# Refining a minibinder against a DUF488 protein, change by change

The target is a DUF488 domain-containing protein from Coriobacteriia, possibly one domain of it: MKLNVISAYETSAQEFFEQLEAWHVDMVVDIRLKNTNQLAGFTKLHDIEYFTHRILNANYAHDVEFSPATTTLAKYLDHQLTWEEYFAEYQKEMEERNAINDFIERYGEYDSVVLIGTATKKRRSHAEVLHELVESHLDSTVGIGTSSSTSILPS

The starting design is a 66-residue minibinder: QNEDEILEKLAEKFEKYLEKMSKKEAMRKIAKFMEENPEIYGDLLEIAFIIAILRVARKKEEEEEQ

Predicted structure:
């Protein structure tokens, strides 16, 4: 599984889908807590799902298990949490939900997965954190389970 | 007029309701506003409401500490 992150913000539909085509995305995981408002434009829930199917011939899931809790997101958007504090709160929430194992169980079979987040030029998003958590987990399991070619030989 | 600007305007509106009237009356007006505007704002309404609640709570804590 290759995992990338893209933002629903500060982009055109053309830029967005051309990037997903370049990554050969076969699964779009939308982890935004809020995506139903008309101001989302082409990224509004039913529209982005349709475009994903028709333009990319890819699967789409809106999966709020990987979204921040509403109060955590509200504090961050209201500038009451620094990025580091938001990172820590989101990571704690994902650990409490067993989210990383759930993510791999649900999406690990796809070749190219993208997370839809909410980053802007001025604001980082939880998609960056989830990406880091999933990649770190995969690296640790690969390092333990697959990179050992040494047979254990007693003398 | 991006989502962030609209979110701020909604949060300020709900904050003013919470400051200007009883909590019961503010909640009723906010609920009515949410009921009347669901398609344009969608799930931004819930986030804006929670922001407003948190702002009012912080203001009360600051006033009590002075």
């Amino acid at each position: 599984m290759k995992l990338n992150v893209i933002s629903a913000y500060e982009t055109s539909a053309q830029e967005f889908f051309e990037q997903l085509e370049a990554w050969h995305v076969d699964m779009v995981v939308d982890i935004r807590l809020k995506n139903t408002n008309q101001l989302a434009g082409f990224t509004k829930l039913h529209d982005i799902e349709y475009f994903t199917h028709r333009i990319l011939n890819a699967n789409y899931a809106h999966d709020v298990e990987f979204s921040p809790a509403t109060t955590t997101l509200a504090k961050y958007l209201d500038h009451q949490l620094t990025w580091e504090e938001y990172f820590a709160e989101y990571q704690k929430e994902m650990e409490e939900r067993n989210a990383i194992n759930d993510f791999i169980e649900r999406y690990g079979e796809y070749d190219s997965v993208v997370l839809i987040g909410t980053a802007t030029k001025k604001r980082r998003s939880h998609a960056e954190v989830l990406h880091e958590l999933v990649e770190s987990h995969l690296d640790s399991t690969v390092g333990i389970g697959t990179s050992s070619s040494t047979s254990i030989l007693p003398s | 007029q991006n989502e962030d600007e609209i979110l701020e305007k909604l949060a300020e509106k709900f904050e003013k309701y919470l400051e200007k009237m009883s909590k019961k009356e503010a909640m009723r007006k906010i609920a009515k506003f949410m009921e009347e505007n669901p398609e344009i704002y969608g799930d931004l309404l819930e986030i804006a409401f929670i922001i407003a609640i948190l702002r009012v709570a912080r203001k009360k804590e600051e006033e009590e500490e002075q």

The site combines the target's Lys34 to Leu39 stretch, a helical surface from Thr70 to Asp78, and nearby Tyr9, Gln80 and Arg123. The binder meets it with three helices. All structures and outcomes here are computational predictions, and no effect on binding has been measured experimentally.

Each trial changes the binder and is compared with the working design, the best one so far.

## Helix 3 and its surroundings

Trial 1 makes L44N and I51S in helix 3. Leu44 packs against the target's Lys34 and Asn37, and Ile51 against its Ala74 and Asp78. The variant ranks far lower and has no reliable modeled placement. Replacing two hydrophobic side chains with polar ones probably removes too much packing, though their separate costs are unknown.

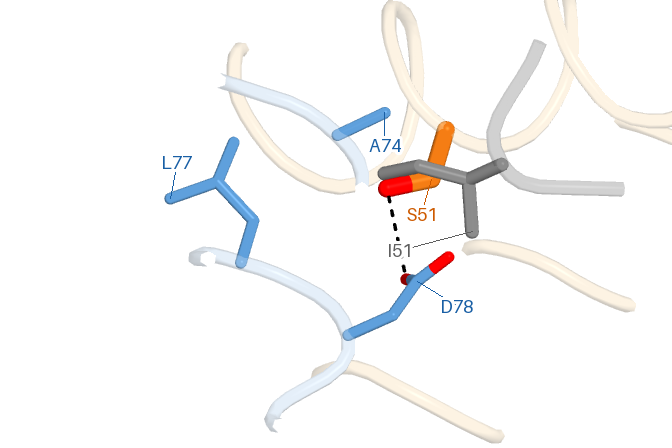
I51S near the target's Ala74, Leu77 and Asp78, with the old side chain in gray, the new one in orange and target residues in blue. Only one of the repeated predictions is pictured each time, with dashes for its possible hydrogen bonds; the text counts only contacts that most of the models share.

Trial 2 pairs S22G, at a loop position with no lasting target contact, with I50T, where isoleucine lies against the target's Thr70, Thr71 and Ala74. This design ranks higher and becomes the working design. Thr50 keeps all three neighbors, while Gly22 stays off the interface. Threonine branches like isoleucine but is smaller and more polar, which may suit a patch lined with threonines. The loop change could also contribute.

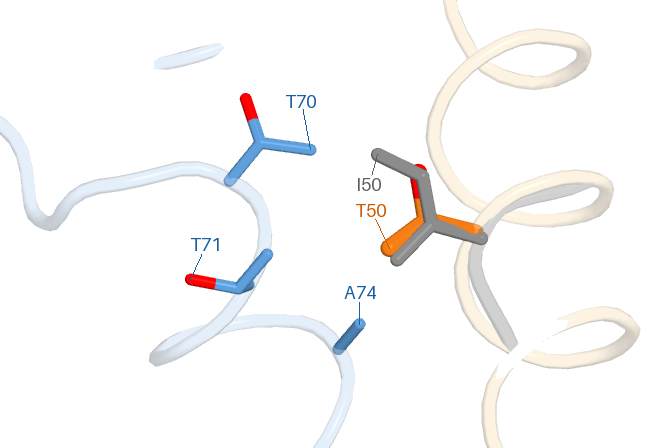
I50T beside the target's Thr70, Thr71 and Ala74.

Trial 3 brings D43N and I47Y. Both original residues touch the target's Lys34, and Asp43 also hydrogen-bonds to its Thr36. The result is expected to be a much weaker binder, and its position on the target is uncertain. Asparagine removes a negative charge near the lysine and tyrosine adds a large ring, so either could disturb the fit.

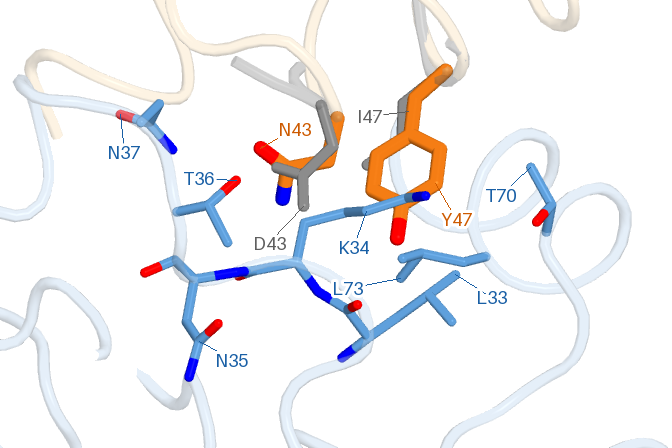
D43N and I47Y, overlaid on the earlier pose, with the target's Leu33 to Asn37, Thr70 and Leu73.

Trial 4 tries Q1L and I47V. Gln1 only grazes the target's Leu39, while Ile47 rests on its Lys34. The ranking is about the same, so neither change is kept. Leu1 finds no stable partner, Val47 still reaches Lys34, and the binder's Asp43 gains a backbone hydrogen bond to the target's Thr36. A slightly smaller hydrophobic residue seems tolerable at 47.

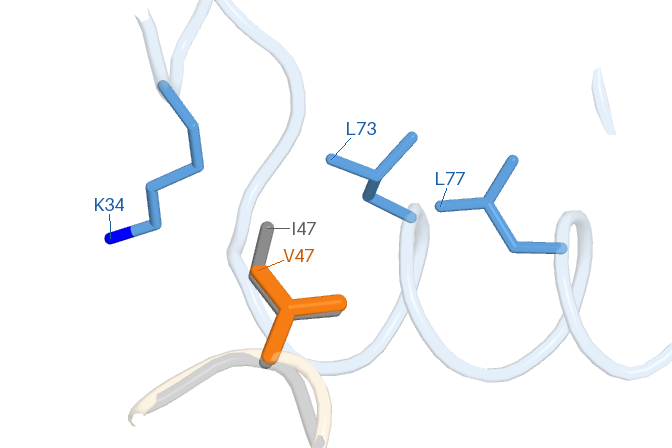
I47V with the target's Lys34, Leu73 and Leu77.

## Helices 1 and 2 at the edge of the site

Trial 5 combines Q1E, L7E and E39P. The binder's Gln1 and Glu39 brush the target's Leu39 and Gln38, respectively, and Leu7 packs on its Leu77. By the score the variant is far inferior, with no dependable bound arrangement. Glutamate at 7 puts a charge where two leucines met, and proline can distort helix 2. Both are plausible causes.

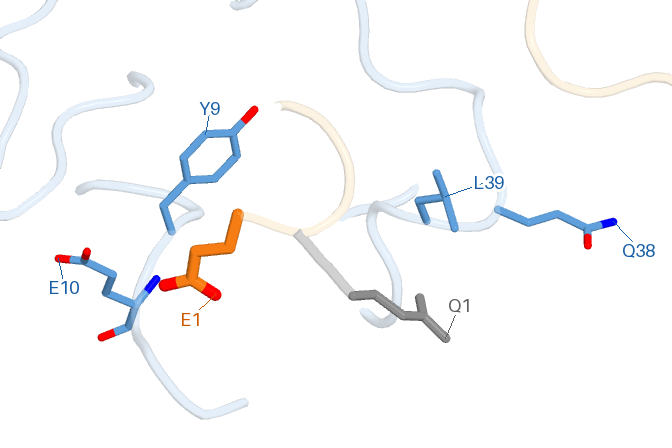
Q1E, superimposed on the earlier pose, near the target's Tyr9, Glu10, Gln38 and Leu39.

In trial 6 the changes are D4E and Y41L. Asp4 forms a salt bridge with the target's Arg123, and Tyr41 has marginal contact with its Asn37. The variant ranks lower and is set aside. Glu4 keeps the bridge and Leu41 remains marginal, but the binder's Glu3 stops packing on the target's Tyr9. A longer acid or a lost aromatic ring might shift helix 1 slightly.

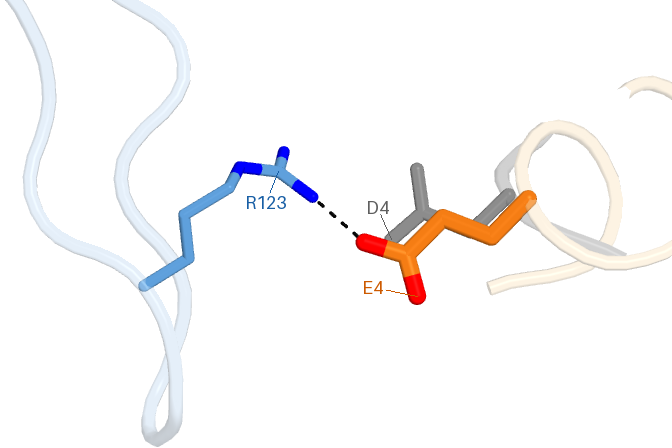
D4E and the target's Arg123.

## Contacts along the target's 34–39 stretch and 70–78 surface

Trial 7 introduces D43Q and T50Y. Asp43 engages the target's Lys34 and Thr36, while Thr50 sits on its Thr70, Thr71 and Ala74. Much weaker binding is expected, and the model cannot settle on a placement. As in trial 3, losing the aspartate coincides with adding a bulky ring, so lost hydrogen bonding and crowding cannot be told apart.

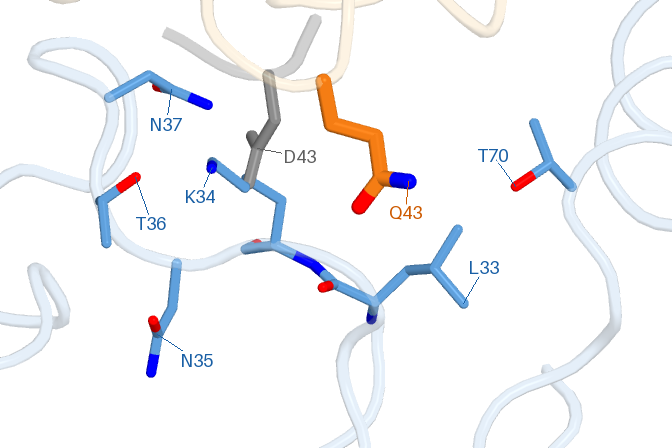
D43Q with the target's Leu33 to Asn37 and Thr70.

Trial 8 makes E46N and I51L. In the working design, Glu46 has a salt bridge to the target's Lys34, and Ile51 covers its Ala74 and Asp78. The pair ranks far lower, leaving no trustworthy pose to inspect. Asparagine generally supports helices poorly, and leucine branches at a different carbon from isoleucine. Either might upset how helix 3 lies.

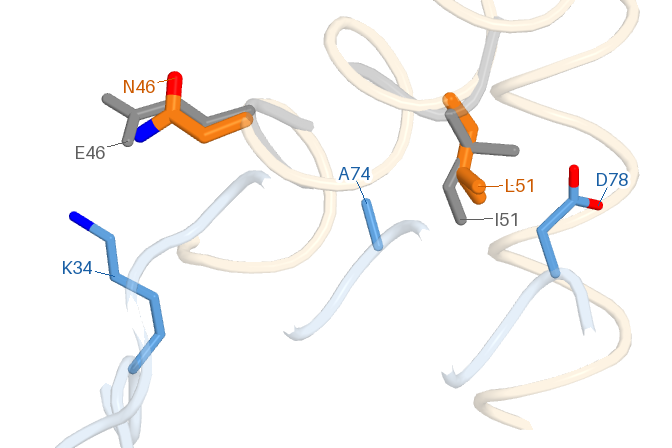
I51L and E46N near the target's Lys34, Ala74 and Asp78.

Trial 9 tests E3W with I51M. Glu3 hydrogen-bonds to the target's Tyr9 and Asn37 and packs against its Tyr9 and Leu39; Ile51 touches its Ala74 and Asp78. This variant is inferior by the score. Trp3 packs on Tyr9, Leu39 and now Leu77, but both hydrogen bonds are gone, while Met51 keeps the isoleucine's partners. Extra hydrophobic contact probably fails to repay the lost polar bonds.

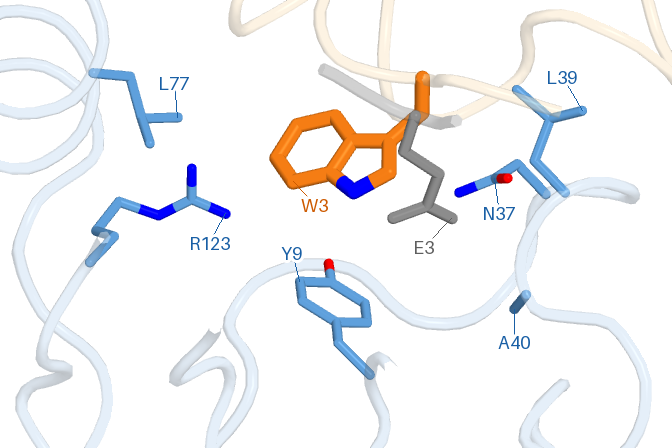
E3W among the target's Tyr9, Asn37, Leu39, Ala40, Leu77 and Arg123.

Trial 10 joins D4S to T50L, replacing the partner of the target's Arg123 and the threonine on its Thr70, Thr71 and Ala74. It is expected to bind far more weakly, and no convincing complex emerges. Serine cannot form the salt bridge, and leucine may fit poorly where isoleucine and threonine, both branched close to the backbone, are accommodated. The working design still carries only S22G and I50T.

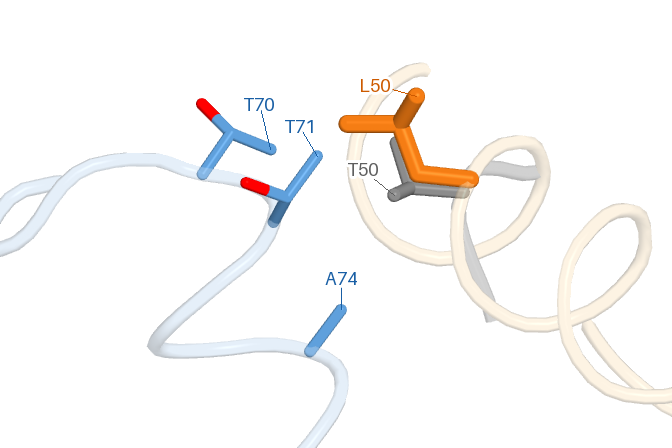
T50L, placed on the earlier pose, against the target's Thr70, Thr71 and Ala74.

## Helix 2 and the rim of the interface

Trial 11 alters helix 2 with P38K and I40E. Pro38 has no consistent target contact, and Ile40 lightly touches the target's Asn37, Gln38 and Leu39. The design is superior by the score, and both changes carry forward. Lys38 stays clear of the target, while Glu40 makes a backbone-to-backbone hydrogen bond with its Gln38.

Elsewhere, the target's Lys34 trades its salt bridge with Glu46 for one with Glu3 and gains packing from Leu44. The binder's Asp43 adds a backbone hydrogen bond to the target's Thr36. Such scattered effects suggest that the binder seats a little differently against this stretch.

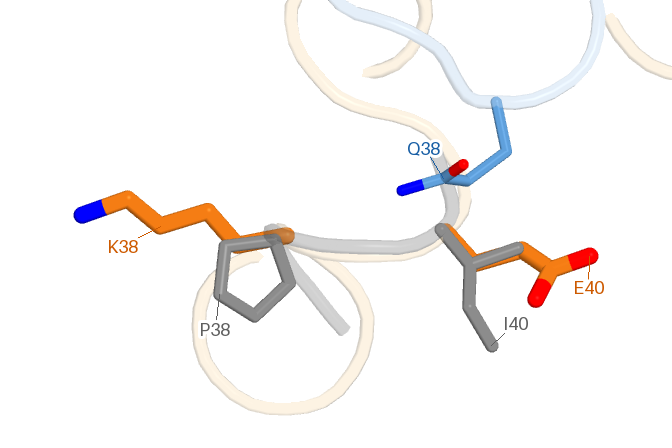
I40E and P38K near the target's Gln38.

Trial 12 uses E40Q and R58K. Glu40 holds the backbone bond to the target's Gln38, and Arg58 forms a salt bridge with its Asp78 and packs on its Gln80. The ranking hardly moves, and the working design stands. Gln40 preserves the backbone bond, which needs no side-chain charge. Lys58 loses the bridge but hydrogen-bonds to Gln80, perhaps compensating, and the binder's Glu46 now packs on the target's Thr70.

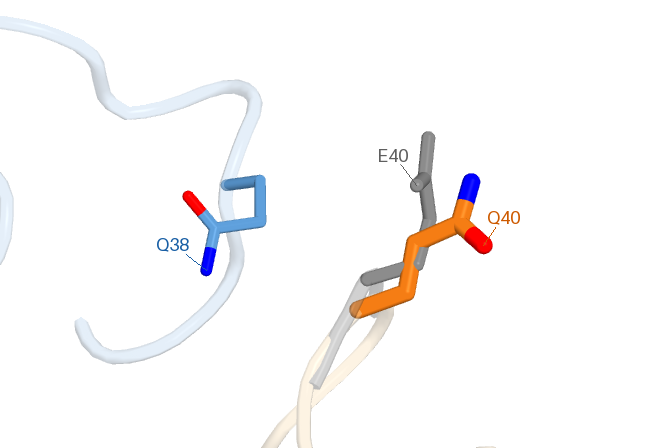
E40Q beside the target's Gln38.

Trial 13 makes I6F and E46L. Ile6 packs on the target's Leu39, whereas Glu46 scarcely reaches its Thr70. By the score the variant is roughly level, so it is not adopted. Phe6 keeps the Leu39 contact and Leu46 packs on Thr70, but the binder's Glu39 loses a backbone hydrogen bond to the target's Gln38. Gains and losses may cancel.

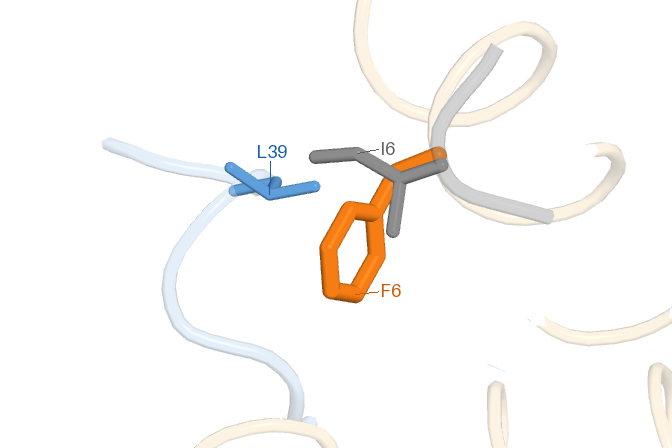
I6F against the target's Leu39.

Trial 14 makes a single change, E46I, at the same glutamate that skims the target's Thr70. The result is expected to be a stronger binder and becomes the working design. Ile46 has no persistent target contact, so contacts do not explain the gain. An effect on the binder's own packing is possible, given that asparagine accompanied a large drop and leucine a tie, both alongside other changes.

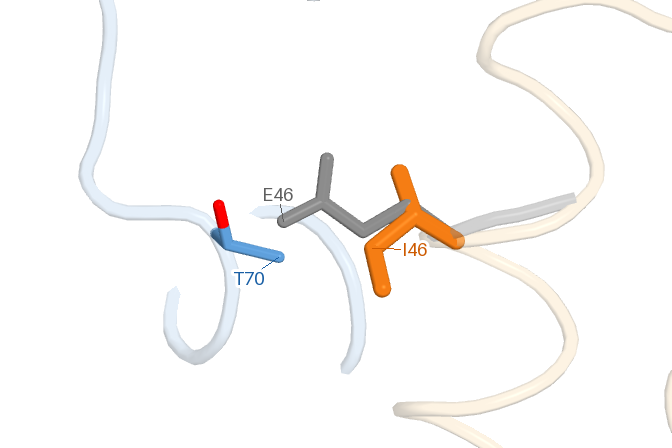
E46I near the target's Thr70.

Trial 15 combines Q1Y, E40N and R58L. Gln1 now has no regular partner, Glu40 bonds through its backbone to the target's Gln38, and Arg58 engages its Asp78 and Gln80. The combination ranks lower and is dropped. Tyr1 just grazes the target's Leu39, and Asn40 retains the backbone bond. Leu58 loses the salt bridge and almost all contact with Gln80. Unlike lysine, it offers no polar bond in return, which may account for the decline.

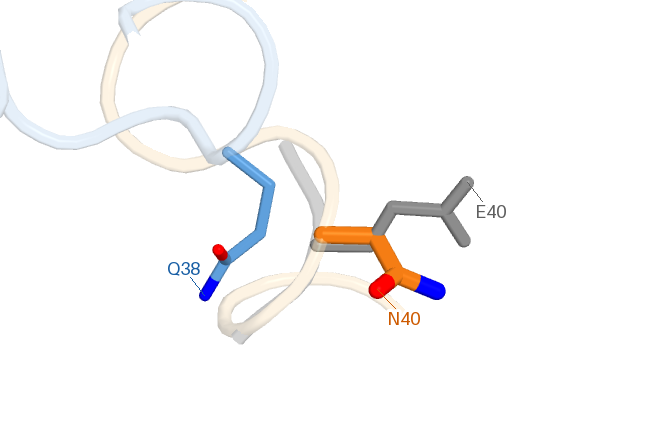
E40N with the target's Gln38.

Trial 16 brings N2S, I6V and I51M. Asn2 brushes the target's Leu39, Ile6 packs on it, and Ile51 lies on the target's Ala74 and Asp78. The design ranks higher, and all three changes are kept. Ser2 and Val6 maintain their predecessors' contacts, and the binder's Glu3 gains packing on Leu39. Met51 now also reaches the target's Leu77. Its flexible chain may help, but it made no such contact in trial 9, which ranked lower, so any benefit may depend on the accompanying changes.

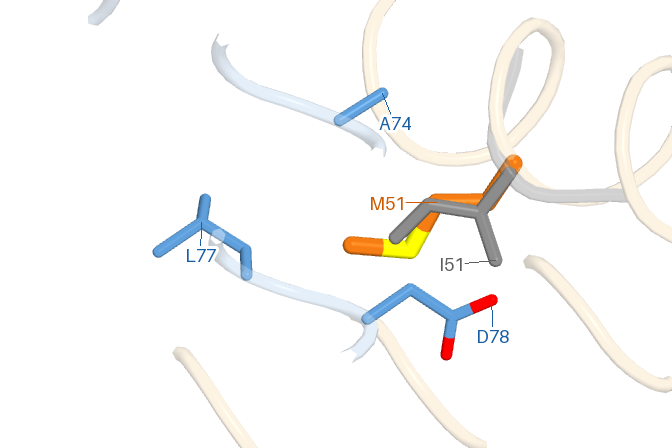
I51M with the target's Ala74, Leu77 and Asp78.

## The assembled interface

The design from trial 16 is the best overall. It carries N2S, I6V, S22G, P38K, I40E, E46I, I50T and I51M, ranks far higher than the start, and has a confidently predicted interface.

Its sequence is: QSEDEVLEKLAEKFEKYLEKMGKKEAMRKIAKFMEENKEEYGDLLIIAFTMAILRVARKKEEEEEQ

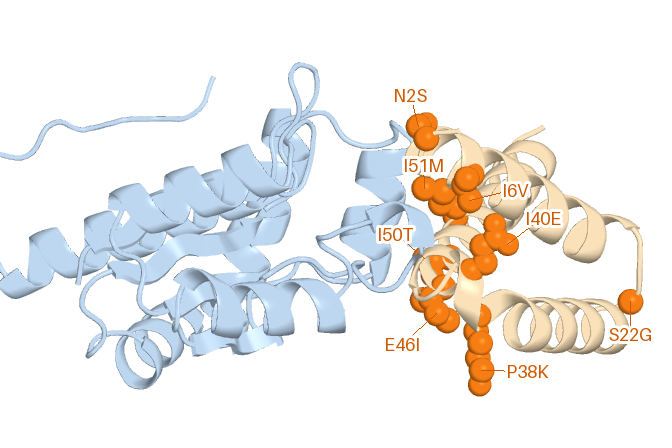
The final complex, with the target in pale blue, the binder in pale orange and side chains that differ from the start as orange spheres.

## What this target wants from a binder

Most changes came in groups, so preferences at single positions are inferences. The predictions favor three retained acids on the binder: Glu3 for the target's Tyr9, Lys34 and Asn37, Asp4 for its Arg123, and Asp43 for hydrogen bonds to its Asn35 and Thr36. The binder's positions 39 and 40 hold the target's Gln38 through their backbones, with glutamate or glutamine acceptable at 40.

For packing, the predictions favor modest hydrophobic side chains: Val6 on the target's Leu39, Leu44 on its Lys34 and Asn37, Ile47 on its Ala74, and Leu54 on its Lys75. Compact Thr50 suits the target's Thr70, Thr71 and Ala74, while Met51 can span its Ala74, Leu77 and Asp78. Beyond these, the binder's Arg55 pairs with the target's Asp78, and a long, basic side chain at 58 meets its Gln80. Isoleucine is favored over glutamate at 46, despite making no steady contact.

The predictions argue against replacing those three acids, adding aromatic bulk at 47 or 50, putting leucine at 50, 51 or 58, introducing proline at 39, or making positions 7, 44 and 51 polar.